# Designing a nanobody against a VapC45 PIN-like protein

The target is a VapC45 PIN-like domain-containing protein from Micromonosporaceae.

Target sequence: MRPEFLADRNLGKRVVQVLRAAGESVHTLADVFGEGNAQGVEDESWISYAGSRNWVALTKDRRIRHVTREREAVREHDVMLFALANANLGFADMAGAFLLAMPHIHGICAAKPGGSIWVVQRNGAVERIWPQPREWDLRAWP

Starting nanobody sequence: QVQLQESGGGLVQPGGSLRLSCAASGTDLRENGAGWYRQAPGKERELVASIKYDGRTKYAESVEGRFTISRDNVKNTLYLQMNSLKPEDTAMYYCRDFFYGSWGQGTQVTVSS

A model of the two together, with the target as the first chain:
Amino acid sequence: MRPEFLADRNLGKRVVQVLRAAGESVHTLADVFGEGNAQGVEDESWISYAGSRNWVALTKDRRIRHVTREREAVREHDVMLFALANANLGFADMAGAFLLAMPHIHGICAAKPGGSIWVVQRNGAVERIWPQPREWDLRAWP
Amino acid sequence: QVQLQESGGGLVQPGGSLRLSCAASGTDLRENGAGWYRQAPGKERELVASIKYDGRTKYAESVEGRFTISRDNVKNTLYLQMNSLKPEDTAMYYCRDFFYGSWGQGTQVTVSS
Repeated sequence: MRPEFLADRNLGKRVVQVLRAAGESVHTLADVFGEGNAQGVEDESWISYAGSRNWVALTKDRRIRHVTREREAVREHDVMLFALANANLGFADMAGAFLLAMPHIHGICAAKPGGSIWVVQRNGAVERIWPQPREWDLRAWP
Repeated sequence: QVQLQESGGGLVQPGGSLRLSCAASGTDLRENGAGWYRQAPGKERELVASIKYDGRTKYAESVEGRFTISRDNVKNTLYLQMNSLKPEDTAMYYCRDFFYGSWGQGTQVTVSS
């Protein structure tokens, strides 16, 4: 089935609007938690909630793999999380990166890899960065 | 205002069973998802079992096959059936809703011979 996404606040409204215009189902932290609360929601909390809804996480902060509690939320809730490789891209480049990556992202989501963190390159390439791939993992995925 | 009330903990011998309950108000455990965590002295709190909006469950490797999470959507109550208990299961057990991230006060489970 088509994935539903939950976008971290750091992506900004314009990136979300572009993804929605392209036909993607994207929820924001403001949609979910309320406009006034979205800035205060911790990464562990919104990742856990995304997992409870089977939503796929989008962010520009790939440092989540280095923060134990947040990475454990990804693992514990089987969240697929896609982060930009370059956190300093402007709006148009962020939106472009995700748009180019969407066919690959949809394929990864359909394979249901479990809790995982992936980076999205400016050119749309997608690679898993956590947990590190092993030969057994490659045999199990398309 | 979210309130989570755990109960059912106690002292039990290895191999025994306990059933934990968590009565919730101010949150919808089905809609928001929920889980059981535990914290042993000197350890970090860890997710033991969770149940999603659609009813899918997940368990920590250390308890899989022995623990069963369930919920009663009418009573808005979360359960954890714990079988074949081991001393390593000794901990304070907490209920949590995933939307608000609220915690209950906890119920102590002690497995001792």

The site is mostly helical, taking in target Val32 and Phe33, the stretch from Glu44 to Arg53, and Arg75 to His77, with Asn54 and Asp78 in adjoining loops. Residues are numbered sequentially along each chain, without an antibody scheme. All structures and binding outcomes here are computational estimates, and none has been measured.

The starting nanobody is the current lead until a variant improves on it.

## G33V

Problem: Binder Gly33, in CDR1, grazes target Ser52. What happens when it becomes valine?

Solution: The modelled interaction gets much weaker, and glycine stays. No reliable bound pose emerges, possibly because a branched side chain has no room so near the target helix.

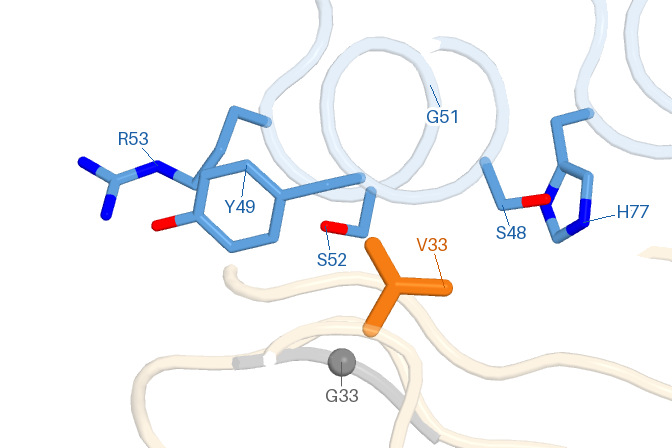
G33V laid onto the earlier pose near target Ser48, Tyr49 and Ser52, with the old residue gray, the new orange and the target blue. These views use one predicted model apiece and draw its polar contacts as dashes; only those that persist from model to model count as bonds in the text.

## R56F

Problem: Binder Arg56, in CDR2, lightly touches target Asn54. How does phenylalanine compare?

Solution: It comes out behind in the prediction and is dropped. The variant cannot be placed with confidence; a hydrophobic ring may be poorly suited to this polar loop.

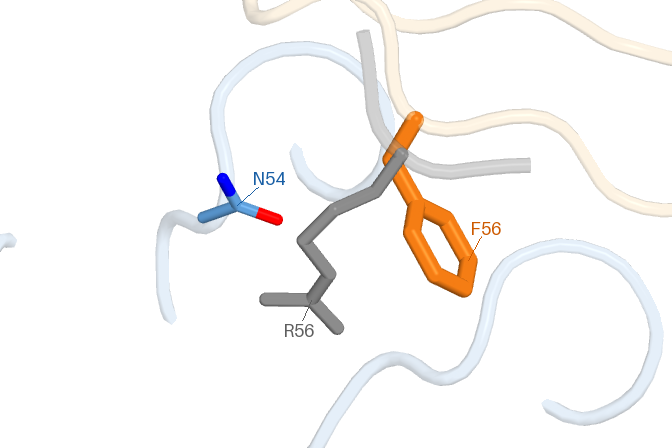
R56F beside target Asn54.

## K58R

Problem: Binder Lys58, in CDR2, hydrogen-bonds to the backbone of target Arg75, rests against Glu76 and Asp78, and forms a salt bridge with Asp78. What does arginine do here?

Solution: The mutation is predicted to be neutral, so lysine stays. Arginine keeps the salt bridge and bonds to the backbones of both Arg75 and Glu76. Meanwhile, binder Asn32 loses its backbone hydrogen bond to target Ser52, which may offset the gain.

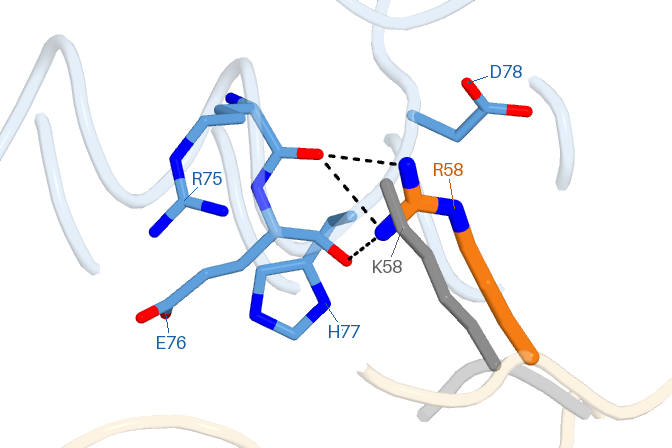
K58R with target Arg75, Glu76 and Asp78.

## Y53Q

Problem: Binder Tyr53, in CDR2, shares a backbone-to-backbone hydrogen bond with target Ser52 and lies against Arg53. What follows from swapping in glutamine?

Solution: Predicted binding is about the same, and tyrosine is retained. Glutamine preserves both contacts and adds a hydrogen bond to target Arg53, perhaps compensating for the lost ring.

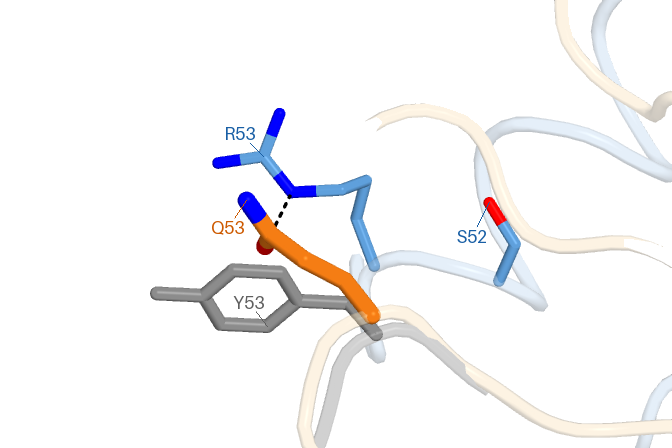
Y53Q with target Ser52 and Arg53.

## R96K

Problem: Binder Arg96, in CDR3, forms a salt bridge with target Glu44. How does lysine fare?

Solution: The modelled interaction is essentially unchanged, and the current lead stands. Lysine makes the same salt bridge, suggesting that either long cation serves. Binder Lys58 also gains a hydrogen bond to the backbone of target Glu76, without evident benefit.

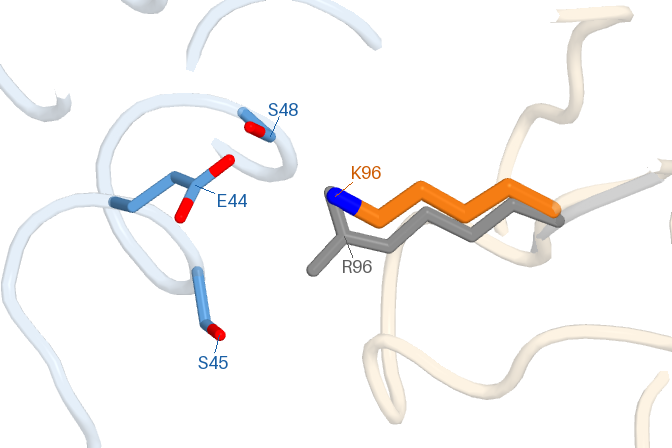
R96K near target Glu44, Ser45 and Ser48.

## F98Y

Problem: Binder Phe98, in CDR3, sits against target Ser48, Ser52 and His77. What is the effect of adding tyrosine's hydroxyl?

Solution: The variant is expected to be a stronger binder and becomes the current lead. Tyrosine touches the same three residues with no new hydrogen bond, so the contacts do not explain the gain. A more polar ring may simply suit these polar neighbors.

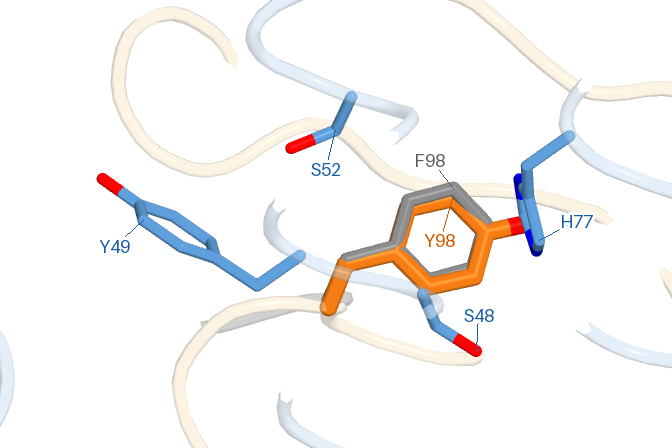
F98Y among target Ser48, Tyr49, Ser52 and His77.

## F99I

Problem: Binder Phe99, in CDR3, nestles against target Val32, Phe33 and Tyr49. How does isoleucine do on this hydrophobic patch?

Solution: The mutation is computed to be strongly unfavorable and is discarded. No convincing pose is found. Isoleucine is also hydrophobic, but probably lacks the reach and flat face needed against two aromatic target residues.

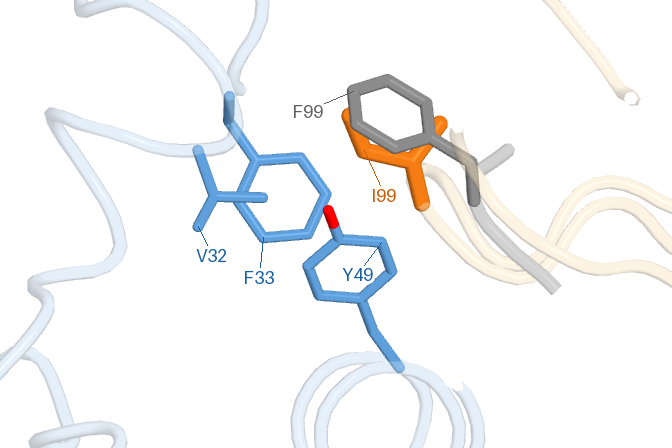
F99I with target Val32, Phe33 and Tyr49.

## Y53W

Problem: Binder Tyr53 leans on target Arg53 while its backbone bonds to that of Ser52. What if it becomes tryptophan?

Solution: This variant is expected to be a weaker binder, so tyrosine stays. Both contacts persist, leaving the loss unexplained. Since glutamine is tolerated, the larger ring's bulk is one possible cause.

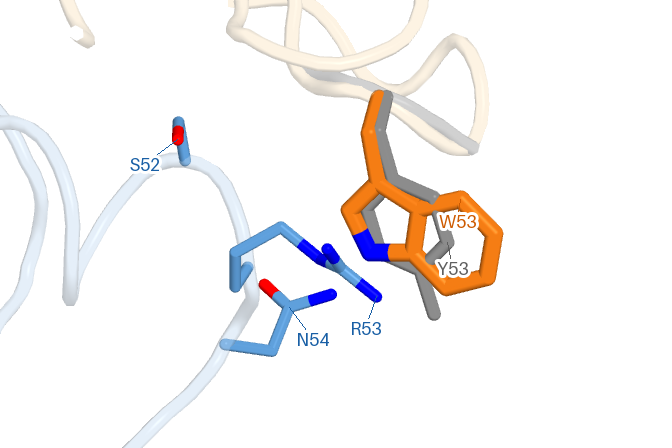
Y53W near target Ser52, Arg53 and Asn54.

## G101A

Problem: Binder Gly101, in CDR3, has no consistent contact with the target. Does alanine change anything?

Solution: It comes out ahead in the prediction, making F98Y/G101A the current lead. Alanine brushes target Ser45, and binder Tyr98 now also rests on target Tyr49. Being less flexible than glycine, alanine may steady the loop in a useful shape.

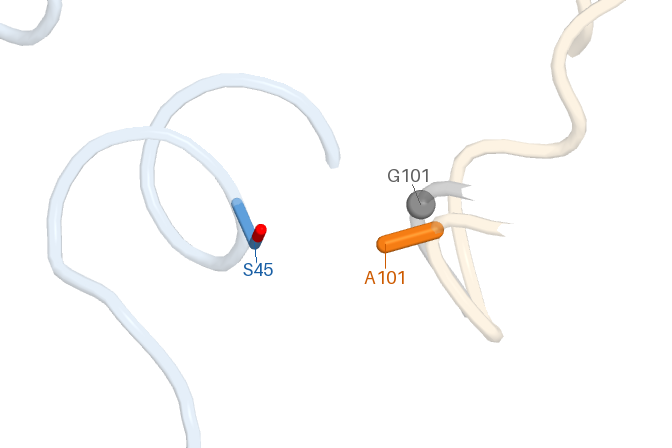
G101A beside target Ser45.

## F99V

Problem: Binder Phe99 covers target Val32, Phe33 and Tyr49. What does valine do in its place?

Solution: The modelled interaction gets far weaker, and phenylalanine stays. As with isoleucine, there is no dependable pose, which suggests that smaller, branched side chains cannot cover this patch.

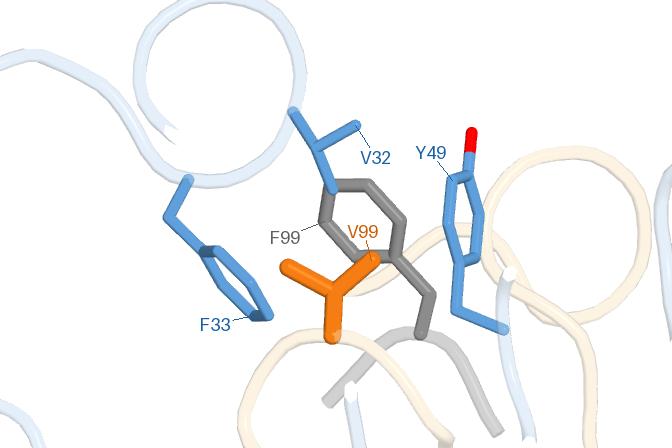
F99V with target Val32, Phe33 and Tyr49.

## D54L

Problem: Binder Asp54, in CDR2, hydrogen-bonds to target Asn54. How does the similarly shaped leucine compare?

Solution: Leucine is predicted to be highly deleterious and is rejected. The bound arrangement becomes uncertain. A leucine side chain cannot hydrogen-bond, so it probably leaves the target's amide facing a nonpolar group.

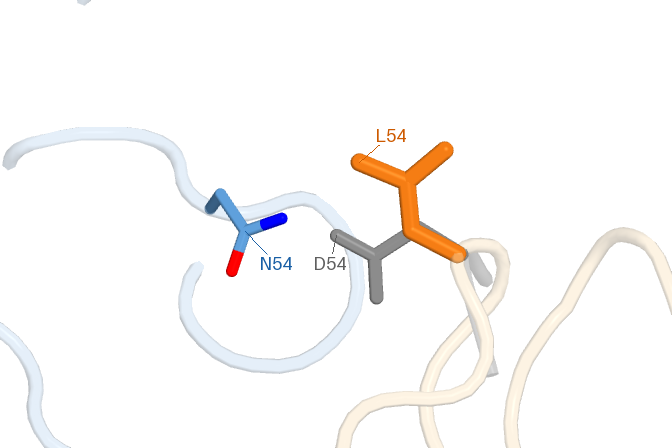
D54L laid onto the earlier pose beside target Asn54.

## R56T

Problem: In the current lead, binder Arg56 hydrogen-bonds to target Asn54 and lies near the like-charged Lys112. What happens with threonine?

Solution: The prediction puts the two about level, and arginine stays. Threonine makes no lasting target contact, while binder Lys52 gains packing against target Gly51. Losing a hydrogen bond may balance relief from charge repulsion, or this position may contribute little.

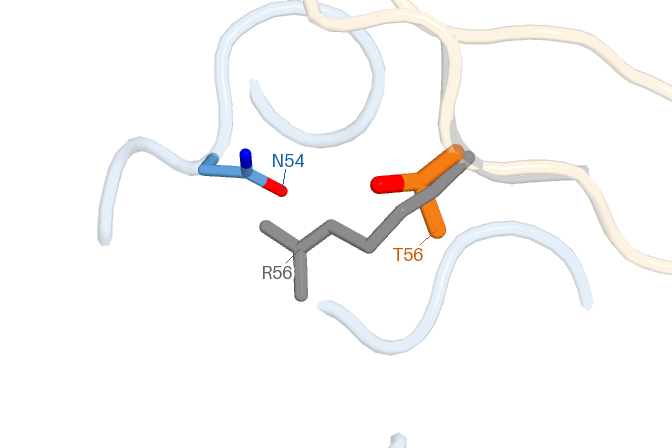
R56T near target Asn54.

## Y98K

Problem: Binder Tyr98 lies against target Ser48, Tyr49 and His77. What is the effect of lysine?

Solution: The variant falls far behind in the prediction, so tyrosine is kept. No trustworthy pose results. Lysine probably sacrifices the ring's broad packing and puts a charge where it is costly to bury.

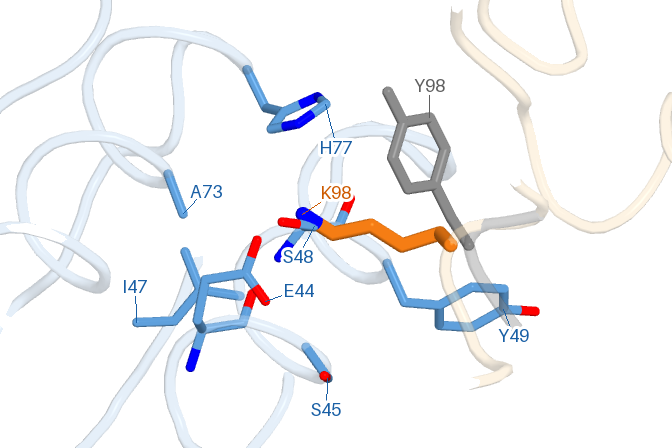
Y98K laid onto the earlier pose near target Ser48, Tyr49 and His77.

## A101S

Problem: Binder Ala101 just reaches target Ser45. How does serine fare?

Solution: The mutation is computed to be favorable, and F98Y/G101S becomes the current lead. Serine hydrogen-bonds to target Ser45, and binder Tyr98 regains contact with target Ser52. The hydroxyl likely turns a glancing contact into a specific one with little added bulk.

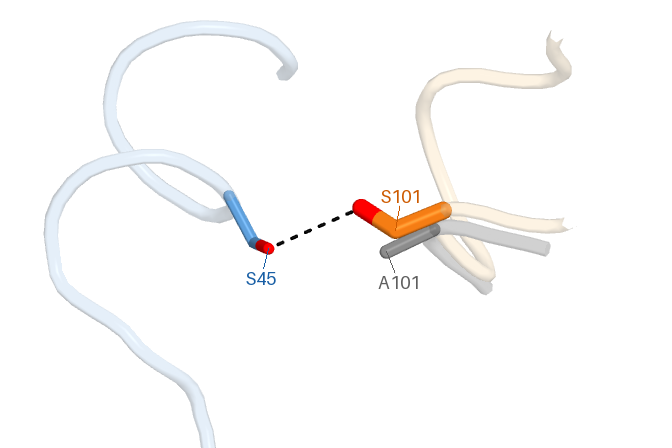
A101S beside target Ser45.

## Y98R

Problem: Binder Tyr98 now contacts target Ser48, Tyr49, Ser52 and His77. What about arginine, with its flat, charged end?

Solution: This variant is expected to be a much weaker binder and is set aside. Like the lysine variant, it has no well-defined pose, suggesting that this spot prefers an uncharged ring to a flexible cation.

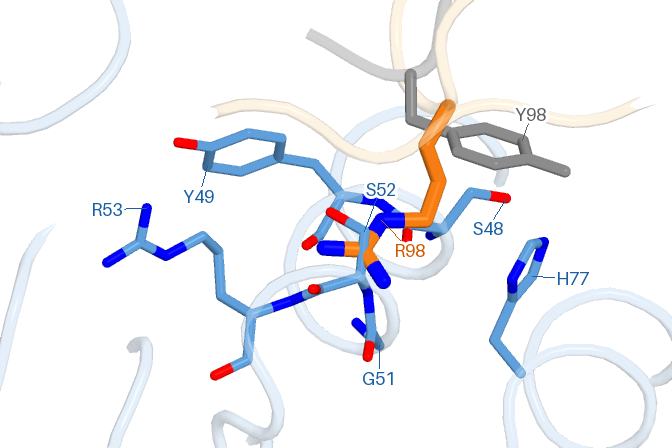
Y98R laid onto the earlier pose near target Ser48, Tyr49, Ser52 and His77.

## R96H

Problem: Binder Arg96 pairs its charge with target Glu44. What does histidine do here?

Solution: Histidine is predicted to be deleterious, and arginine stays. The salt bridge disappears and no stable contact replaces it. Histidine is shorter than arginine or lysine and mostly uncharged at neutral pH, which likely accounts for the difference.

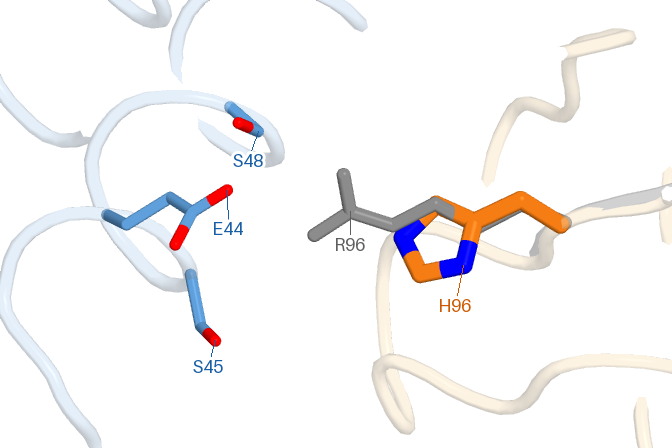
R96H near target Glu44, Ser45 and Ser48.

## The final design and what the target wants

The best design overall is F98Y/G101S. It is expected to be a much stronger binder than the start, although confidence in its modelled interface is only moderate.

Final sequence: QVQLQESGGGLVQPGGSLRLSCAASGTDLRENGAGWYRQAPGKERELVASIKYDGRTKYAESVEGRFTISRDNVKNTLYLQMNSLKPEDTAMYYCRDYFYSSWGQGTQVTVSS

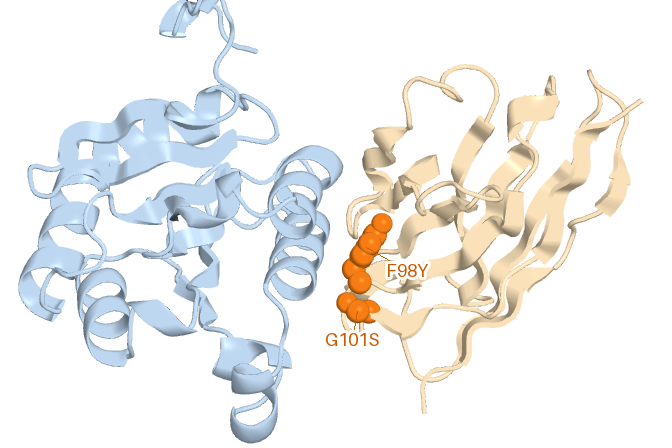
The final complex, with the target pale blue, the binder pale orange and the F98Y/G101S side chains as orange spheres.

In CDR3, the predictions favor two neighboring aromatic residues: Tyr98 against target Ser48, Tyr49, Ser52 and His77, and Phe99 on target Val32, Phe33 and Tyr49. Around them, they favor arginine or lysine at binder position 96 to pair with target Glu44, and a small hydrogen-bonding serine at 101 for target Ser45.

In CDR2, they favor polar contacts. Binder Asp54 bonds to target Asn54, and lysine or arginine at 58 pairs with target Asp78. Binder position 53 accepts tyrosine or glutamine, and 56 accepts arginine or threonine. Binder Glu31, Asn32, Leu47 and Lys52 also contact the target, but their importance is untested.

The predictions argue most strongly against valine at binder position 33, leucine at 54, cations at 98 and small branched side chains at 99. Tryptophan at 53, phenylalanine at 56 and histidine at 96 carry smaller but clear predicted costs.